# Side-chain changes in a minibinder against a halocyanin domain

The starting design was a 64-residue minibinder that set two helices and their connecting loop against a halocyanin domain-containing protein from Halobacteria.

Target sequence: MRERATRRRVLEGVGIAATAGLAGCLFGRGDDGDYYDGESFVAEDDEPELGGHLQGIDHPGTVDWTGASEEKLVVAVGTGREGMGYAPRAVRIEAGSTVTWEWTGAGGRHDVVDTDGTFDSGEQYGEGETFSFTFDESGVYTYYCTPHRHRGMKGALEVIESGAGD

Starting design: SLLEIVEALIEYYSDEAYDFWMEKFREMVERGLKGFPPEDEREYQRYSRILIRLYEIQDRLEAQ

The two are predicted to dock like this:
Amino acid sequence: MRERATRRRVLEGVGIAATAGLAGCLFGRGDDGDYYDGESFVAEDDEPELGGHLQGIDHPGTVDWTGASEEKLVVAVGTGREGMGYAPRAVRIEAGSTVTWEWTGAGGRHDVVDTDGTFDSGEQYGEGETFSFTFDESGVYTYYCTPHRHRGMKGALEVIESGAGD
Amino acid sequence: SLLEIVEALIEYYSDEAYDFWMEKFREMVERGLKGFPPEDEREYQRYSRILIRLYEIQDRLEAQ
């Protein structure tokens, strides 16, 4: 906490109010509940094994996006009270799906980096910035935000084989 | 332990990256810039590469 309080004070000294992107670097939008409205969840006994990746991180479970249209497959970047989250935290998709991460502008600079190096968005901070990746291989993917992984900014995807035979 | 050393380095470089970003963000606002200069983006990418490597090492040590 010591030197980091000084960083907060420096930003207060800048005096920039509420402009998109700039205000978001300091303050989040509150809880993530709205990002889960209307979502279906993977059954508790069918939850993917995440290797402890999200241990200690509060989230309502894995959102089931199998069968959803591509425009619905959007993960928000910079959620929660300090903007240090992804929402949904964990999703299930079919192989061949393209997921889009969209920055809220909260919490400062964020990225989306696969634990095994499969994807890396680069760091962005502007509201409405996006990164997309197409998941062709089934499996569990864990990812994090480089500057904020230590603070619990982590997410996961389970990619299952397509049931449509496409 | 090696894990404790790696965790301390992660904290150190995370703090350094945050300090750098805050300094450059303040400068960007004060000067009315639309984004960071290329040299500042390169320095931030350097922090990112260091942290990613440290996380890879941490993950390997925790899997033992």
């Amino acid at each position: 906490m010591r030197e980091r309080a000084t960083r907060r004070r420096v930003l207060e000294g800048v005096g920039i109010a509420a402009t998109a992107g700039l205000a978001g670097c300091l303050f989040g939008r509150g809880d993530d509940g709205d990002y889960y409205d209307g979502e279906s969840f993977v059954a508790e006994d069918d939850e993917p094994e995440l290797g402890g990746h999200l241990q200690g991180i509060d989230h309502p479970g894995t959102v089931d996006w199998t069968g959803a249209s591509e425009e619905k497959l959007v993960v928000a970047v910079g959620t929660g009270r300090e903007g240090m989250g992804y929402a949904p935290r964990a999703v299930r998709i079919e192989a061949g799906s393209t997921v889009t991460w969209e920055w809220t502008g909260a919490g400062g600079r964020h990225d989306v980096v696969d634990t095994d190096g499969t994807f890396d968005s680069g760091e962005q901070y502007g509201e409405g910035e996006t990164f997309s990746f197409t998941f062709d291989e089934s499996g569990v993917y864990t990812y994090y935000c480089t500057p904020h992984r230590h603070r619990g900014m982590k997410g996961a995807l389970e990619v299952i084989e397509s049931g449509a035979g496409d | 332990s090696l894990l404790e050393i790696v965790e301390a380095l992660i904290e150190y470089y995370s703090d350094e990256a945050y300090d750098f970003w805050m300094e450059k963000f303040r400068e960007m606002v004060e000067r009315g810039l639309k984004g960071f200069p290329p040299e500042d983006e390169r320095e931030y990418q350097r922090y990112s590469r260091i942290l990613i490597r440290l996380y890879e090492i941490q993950d390997r040590l925790e899997a033992q």

On the binder's first helix, W21 rested against target G108 and R109, while M28 and the loop residue F36 lay against target Y125. Along the second helix, E41 formed a salt bridge with target R109, Y44 leaned on the same arginine, and S48 hydrogen-bonded to target E123. Farther along, L51 and Y55 covered target T146, Y55 also met target Y144 and R149, and Q58 and D59 made polar contacts with R149.

All structures and shifts in binding were computed, and none was checked by experiment. Each round was compared with the reference, the best design up to that point.

## Round 1: Y to K at position 44

Replacing Y44 with lysine was predicted to impair binding. The tyrosine had lain against target R109, where a lysine would bring like charges together. Repulsion was only a tentative explanation, because the variant could not be placed reliably on the target.

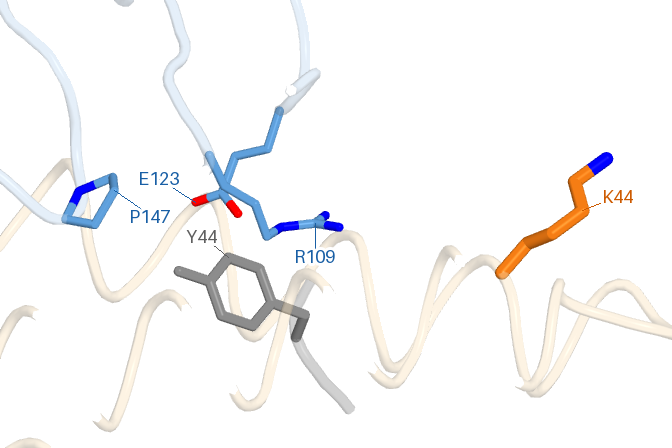
Y to K at position 44, overlaid on the earlier pose, with the old side chain gray, the new one orange, and target R109, E123 and P147 blue. Only one of the repeated predictions is pictured each time, with dashes for its possible hydrogen bonds; the description keeps to bonds found in a majority of the models.

## Round 2: Y to E at position 18

Glutamate in place of Y18 was predicted to improve binding greatly. On the first helix, the tyrosine had found no lasting partner, whereas E18 hydrogen-bonded to target H148. Binder I52 also settled against target T146. A carboxylate readily accepts a hydrogen bond from histidine, which probably gave this helix an extra anchor. The variant became the reference.

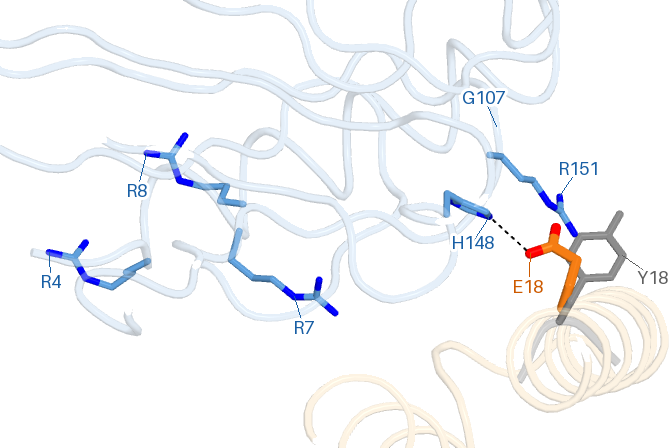
Y to E at position 18, with target residues including G107, H148 and R151.

## Round 3: I to D at position 52

Predicted binding was sharply reduced when I52 became aspartate. The isoleucine had packed against target T146, but D52 only grazed target Y144 and T146, and binder S14 lost its packing against target H150. The likely cost was a charge brought into the interface without a partner.

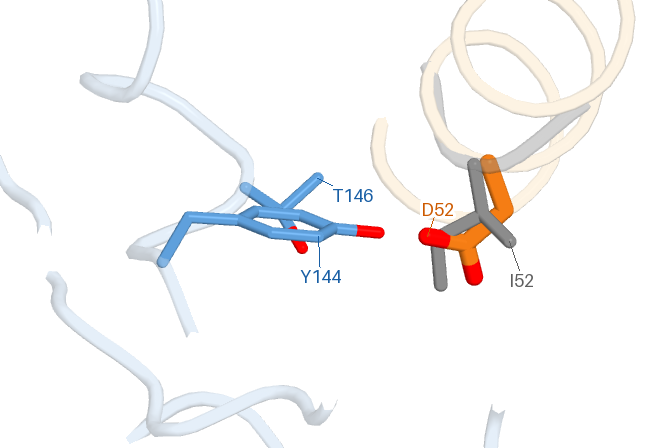
I to D at position 52 near target Y144 and T146, with the old binder overlaid on the new pose.

## Round 4: Y to F at position 55

With phenylalanine replacing Y55, predicted binding was essentially unchanged. The ring still met target Y144, T146 and R149, although the hydrogen bond to the T146 backbone disappeared with the hydroxyl. This suggested that the ring did most of the work. The reference kept Y55.

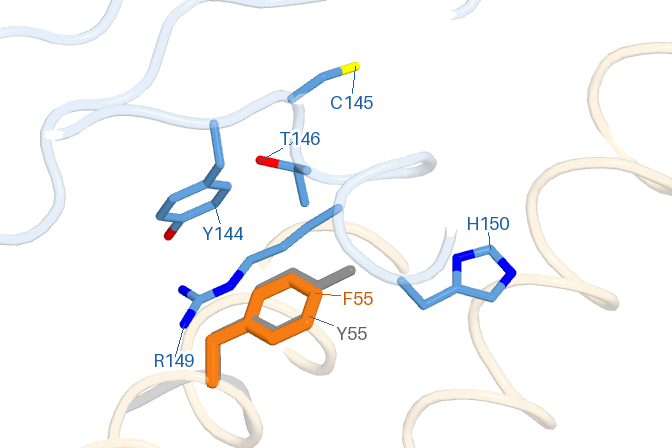
Y to F at position 55, beside target Y144, T146 and R149.

## Round 5: S to R at position 48

Changing S48 to arginine was predicted to improve binding. Serine had hydrogen-bonded to target E123. Arginine packed against target E123 and T146 and formed salt bridges with target D111 and D120. Its reach and positive charge apparently suited this acidic patch, outweighing the loss of binder I52's contact with T146. R48 joined E18 in the reference.

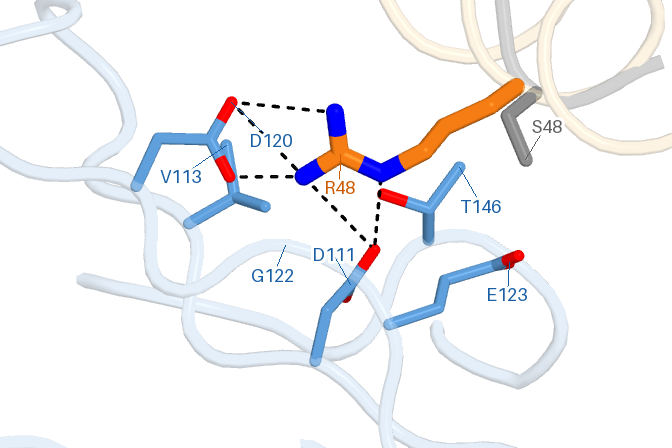
S to R at position 48, among target D111, D120, E123 and T146.

## Round 6: S to E at position 14

Exchanging S14 for glutamate reduced predicted binding. This first-helix serine had both touched and hydrogen-bonded to target H150. Glutamate lay against target P147 and H150 and bonded to the backbone of target R149 and H150. Those contacts may not have repaid the cost of stripping water from a carboxylate.

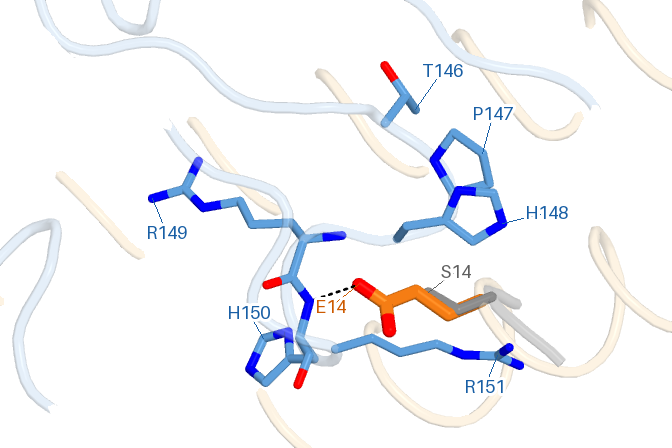
S to E at position 14, with the target segment from T146 to R151.

## Round 7: R to Y at position 48

Tyrosine in place of R48 was predicted to impair binding severely. It hydrogen-bonded to target D111 and T146, but the salt bridges to target D111 and D120 were gone. Binder L51 lost contact with T146 and binder Y55 with target Y144, although binder Y44 gained a hydrogen bond to target E123. A rigid, neutral ring seemed a poor substitute for a flexible cation.

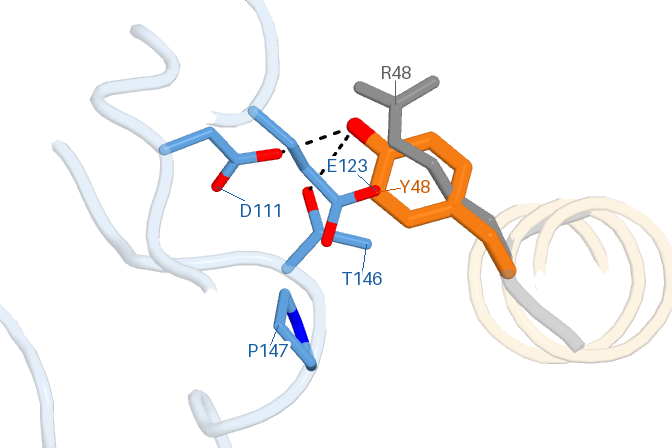
R to Y at position 48 near target D111, E123 and T146, with the old binder overlaid on the new pose.

## Round 8: W to E at position 21

Predicted binding was reduced when W21 became glutamate. Tryptophan had covered target G108 and R109, while glutamate retained only R109, adding a bond to its backbone. Binder F36 moved from target Y125 to R109, and binder E18 and R48 gained salt bridges with target R151 and E123, respectively. The broad indole surface was apparently worth more than these gains.

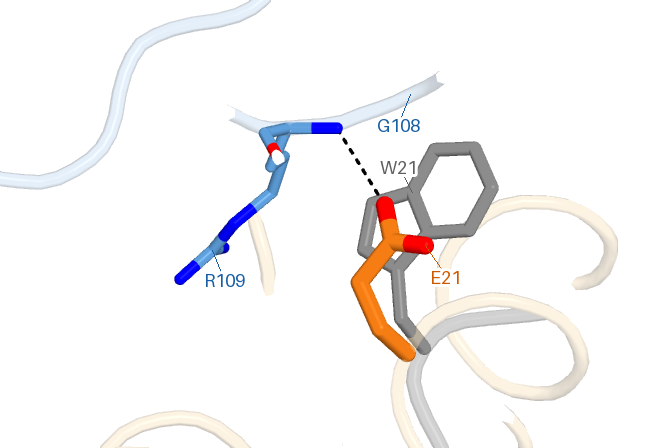
W to E at position 21, beside target G108 and R109.

## Round 9: D to E at position 59

Lengthening D59 to glutamate was predicted to impair binding. Both acids formed a salt bridge from the end of the second helix to target R149, and binder M28 gained contact with target Y125. The contacts therefore did not explain the decline.

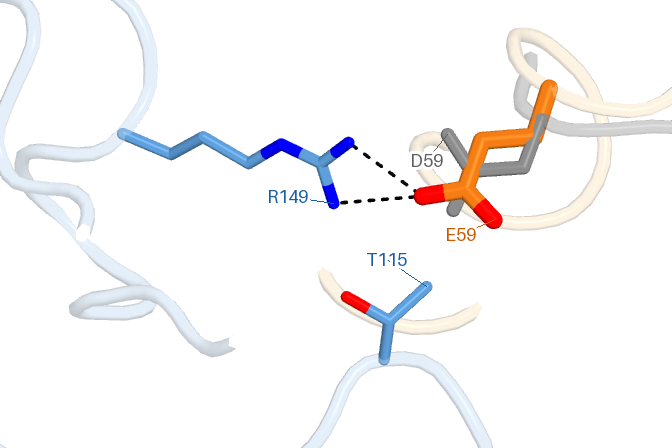
D to E at position 59, with target T115 and R149.

## Round 10: I to V at position 10

Shortening I10 to valine left predicted binding about the same. Both side chains merely brushed target H150 from the first helix, so there was probably little to lose. I10 stayed.

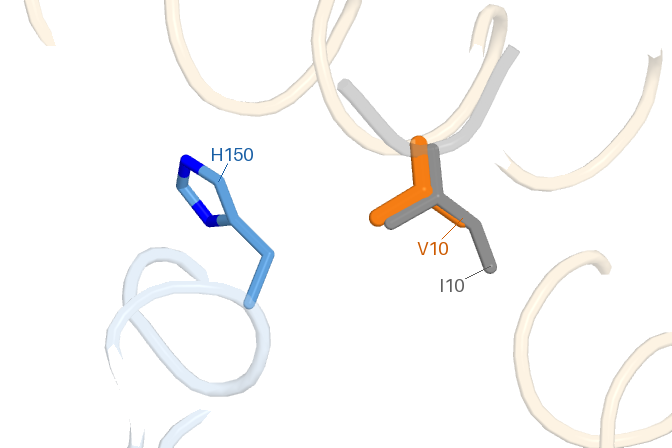
I to V at position 10, near target H150.

## Round 11: D to A at position 59

Alanine in place of D59 reduced predicted binding. The salt bridge to target R149 vanished, and no stable contact replaced it. Since glutamate had also fared worse, this position seemed to favor aspartate's particular geometry as well as its charge.

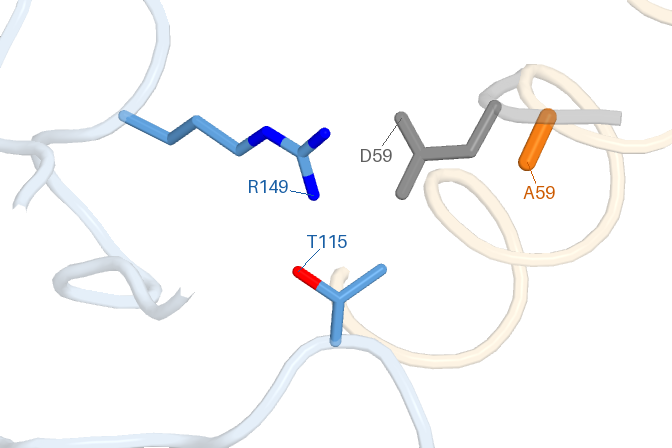
D to A at position 59, with target T115 and R149.

## Round 12: D to L at position 15

Predicted binding held roughly steady when D15 became leucine. The aspartate had only skimmed target H150, and leucine made no persistent contact. Tolerance of such different chemistry suggested a position at the margin of the interface. The change was not kept.

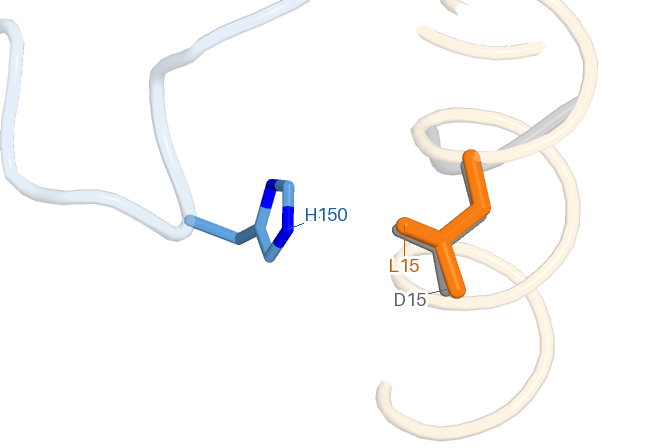
D to L at position 15, near target H150.

## Round 13: E to H at position 41

Swapping E41 for histidine left predicted binding largely unchanged. The salt bridge to target R109 gave way to a glancing contact with target E123, while binder I52 gained packing against target V113. Either the bridge contributed little or the new packing offset its loss. The reference retained E41.

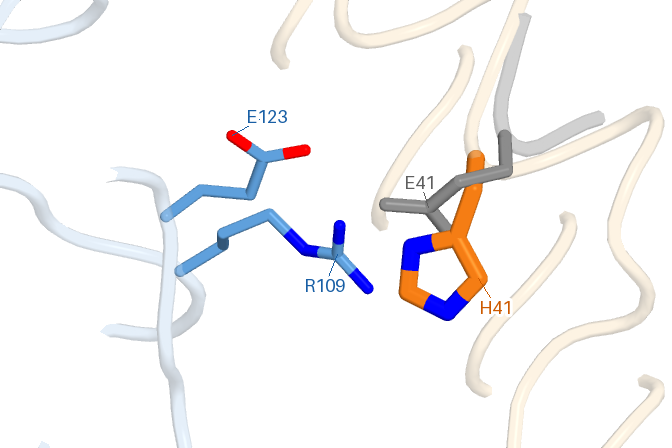
E to H at position 41, with target R109 and E123.

## Round 14: S to D at position 14

Changing S14 to aspartate was predicted to impair binding greatly. D14 hydrogen-bonded to target H150 but no longer packed against it. Binder E18 lost its bond to target H148, and binder Y55 lost both its packing and its backbone bond at target T146. As with glutamate, an acid seemed to fit poorly where the small, neutral serine had sat.

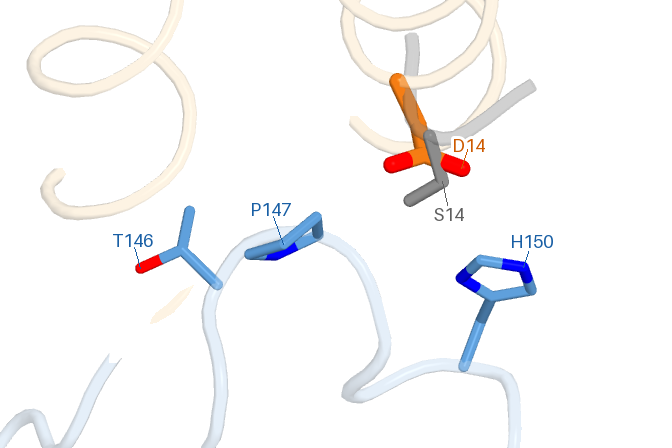
S to D at position 14, beside target T146, P147 and H150.

## Round 15: L to H at position 51

With histidine replacing L51, predicted binding was strongly reduced. Histidine still touched target T146, but the binder shifted on the target, and its M28 gained contact with target Y125. A flat, polar ring probably could not reproduce leucine's nonpolar fit.

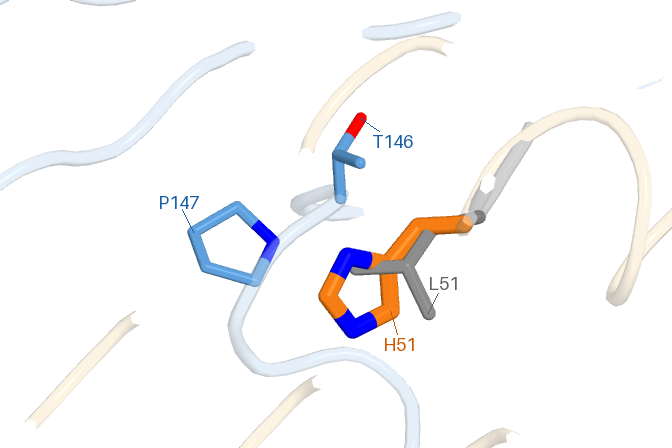
L to H at position 51, with target T146 and P147.

## Round 16: F to K at position 25

Predicted binding was improved when F25 became lysine. From the first helix, phenylalanine had rested against target Y125, which lysine scarcely reached, so direct contacts did not account for the gain. Longer-range attraction to the acidic target was one possibility. K25 was carried into the reference.

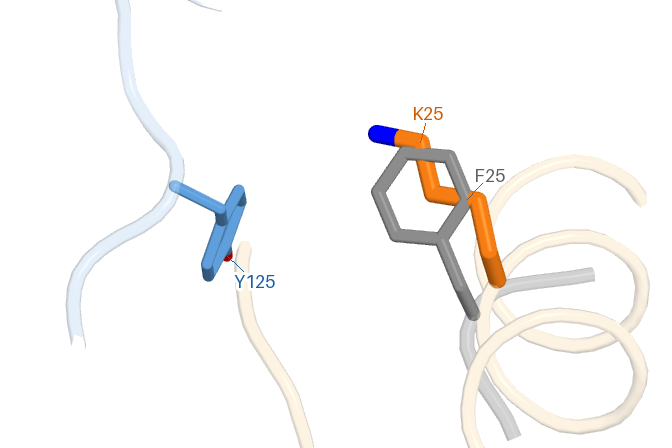
F to K at position 25, near target Y125.

## Round 17: K to Q at position 25

Glutamine in place of K25 was predicted to impair binding. Even the faint contact with target Y125 was lost. Lysine had thus outperformed both an aromatic and a neutral polar residue, which supported a role for its charge without proving it.

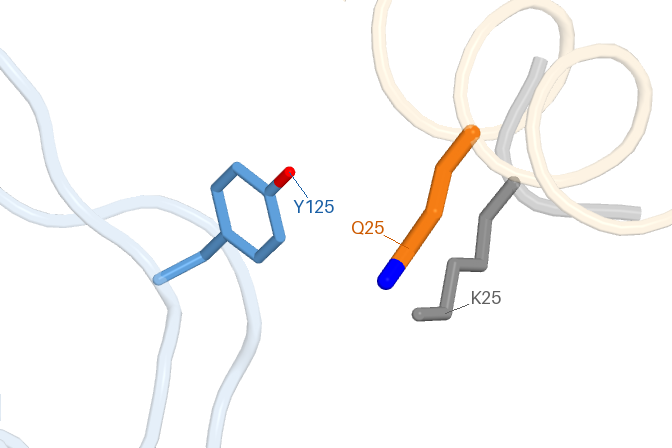
K to Q at position 25, near target Y125.

## The resulting design and the target's preferences

The best design came from round 16 and combined Y to E at position 18, F to K at position 25 and S to R at position 48. Its predicted binding was greatly improved over the start, and its interface was modelled with confidence.

Final design: SLLEIVEALIEYYSDEAEDFWMEKKREMVERGLKGFPPEDEREYQRYRRILIRLYEIQDRLEAQ

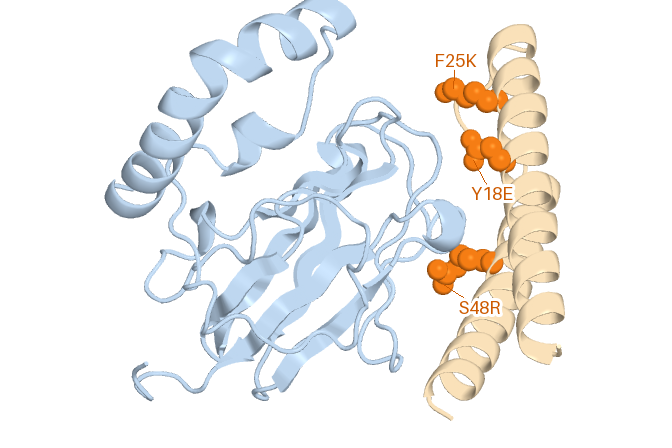
The final complex, with the target pale blue, the binder pale orange, and the changed side chains E18, K25 and R48 as orange spheres.

The predictions favored polar side chains matched to their partners: arginine at binder position 48 for target D111 and D120, glutamate at 18 for target H148, aspartate at 59 for target R149, and a small, neutral serine at 14 for target H150. Lysine was preferred at 25, though it had no firm partner.

For packing, they favored binder W21 and Y44 around target R109, L51 against target T146, and an aromatic ring at 55, with or without its hydroxyl. Binder positions 10, 15 and 41 tolerated the changes tried. The choices to avoid, by these predictions, were acids at 14, 21 and 52, glutamine at 25, lysine at 44, tyrosine at 48, histidine at 51, and either lengthening or removing the acid at 59.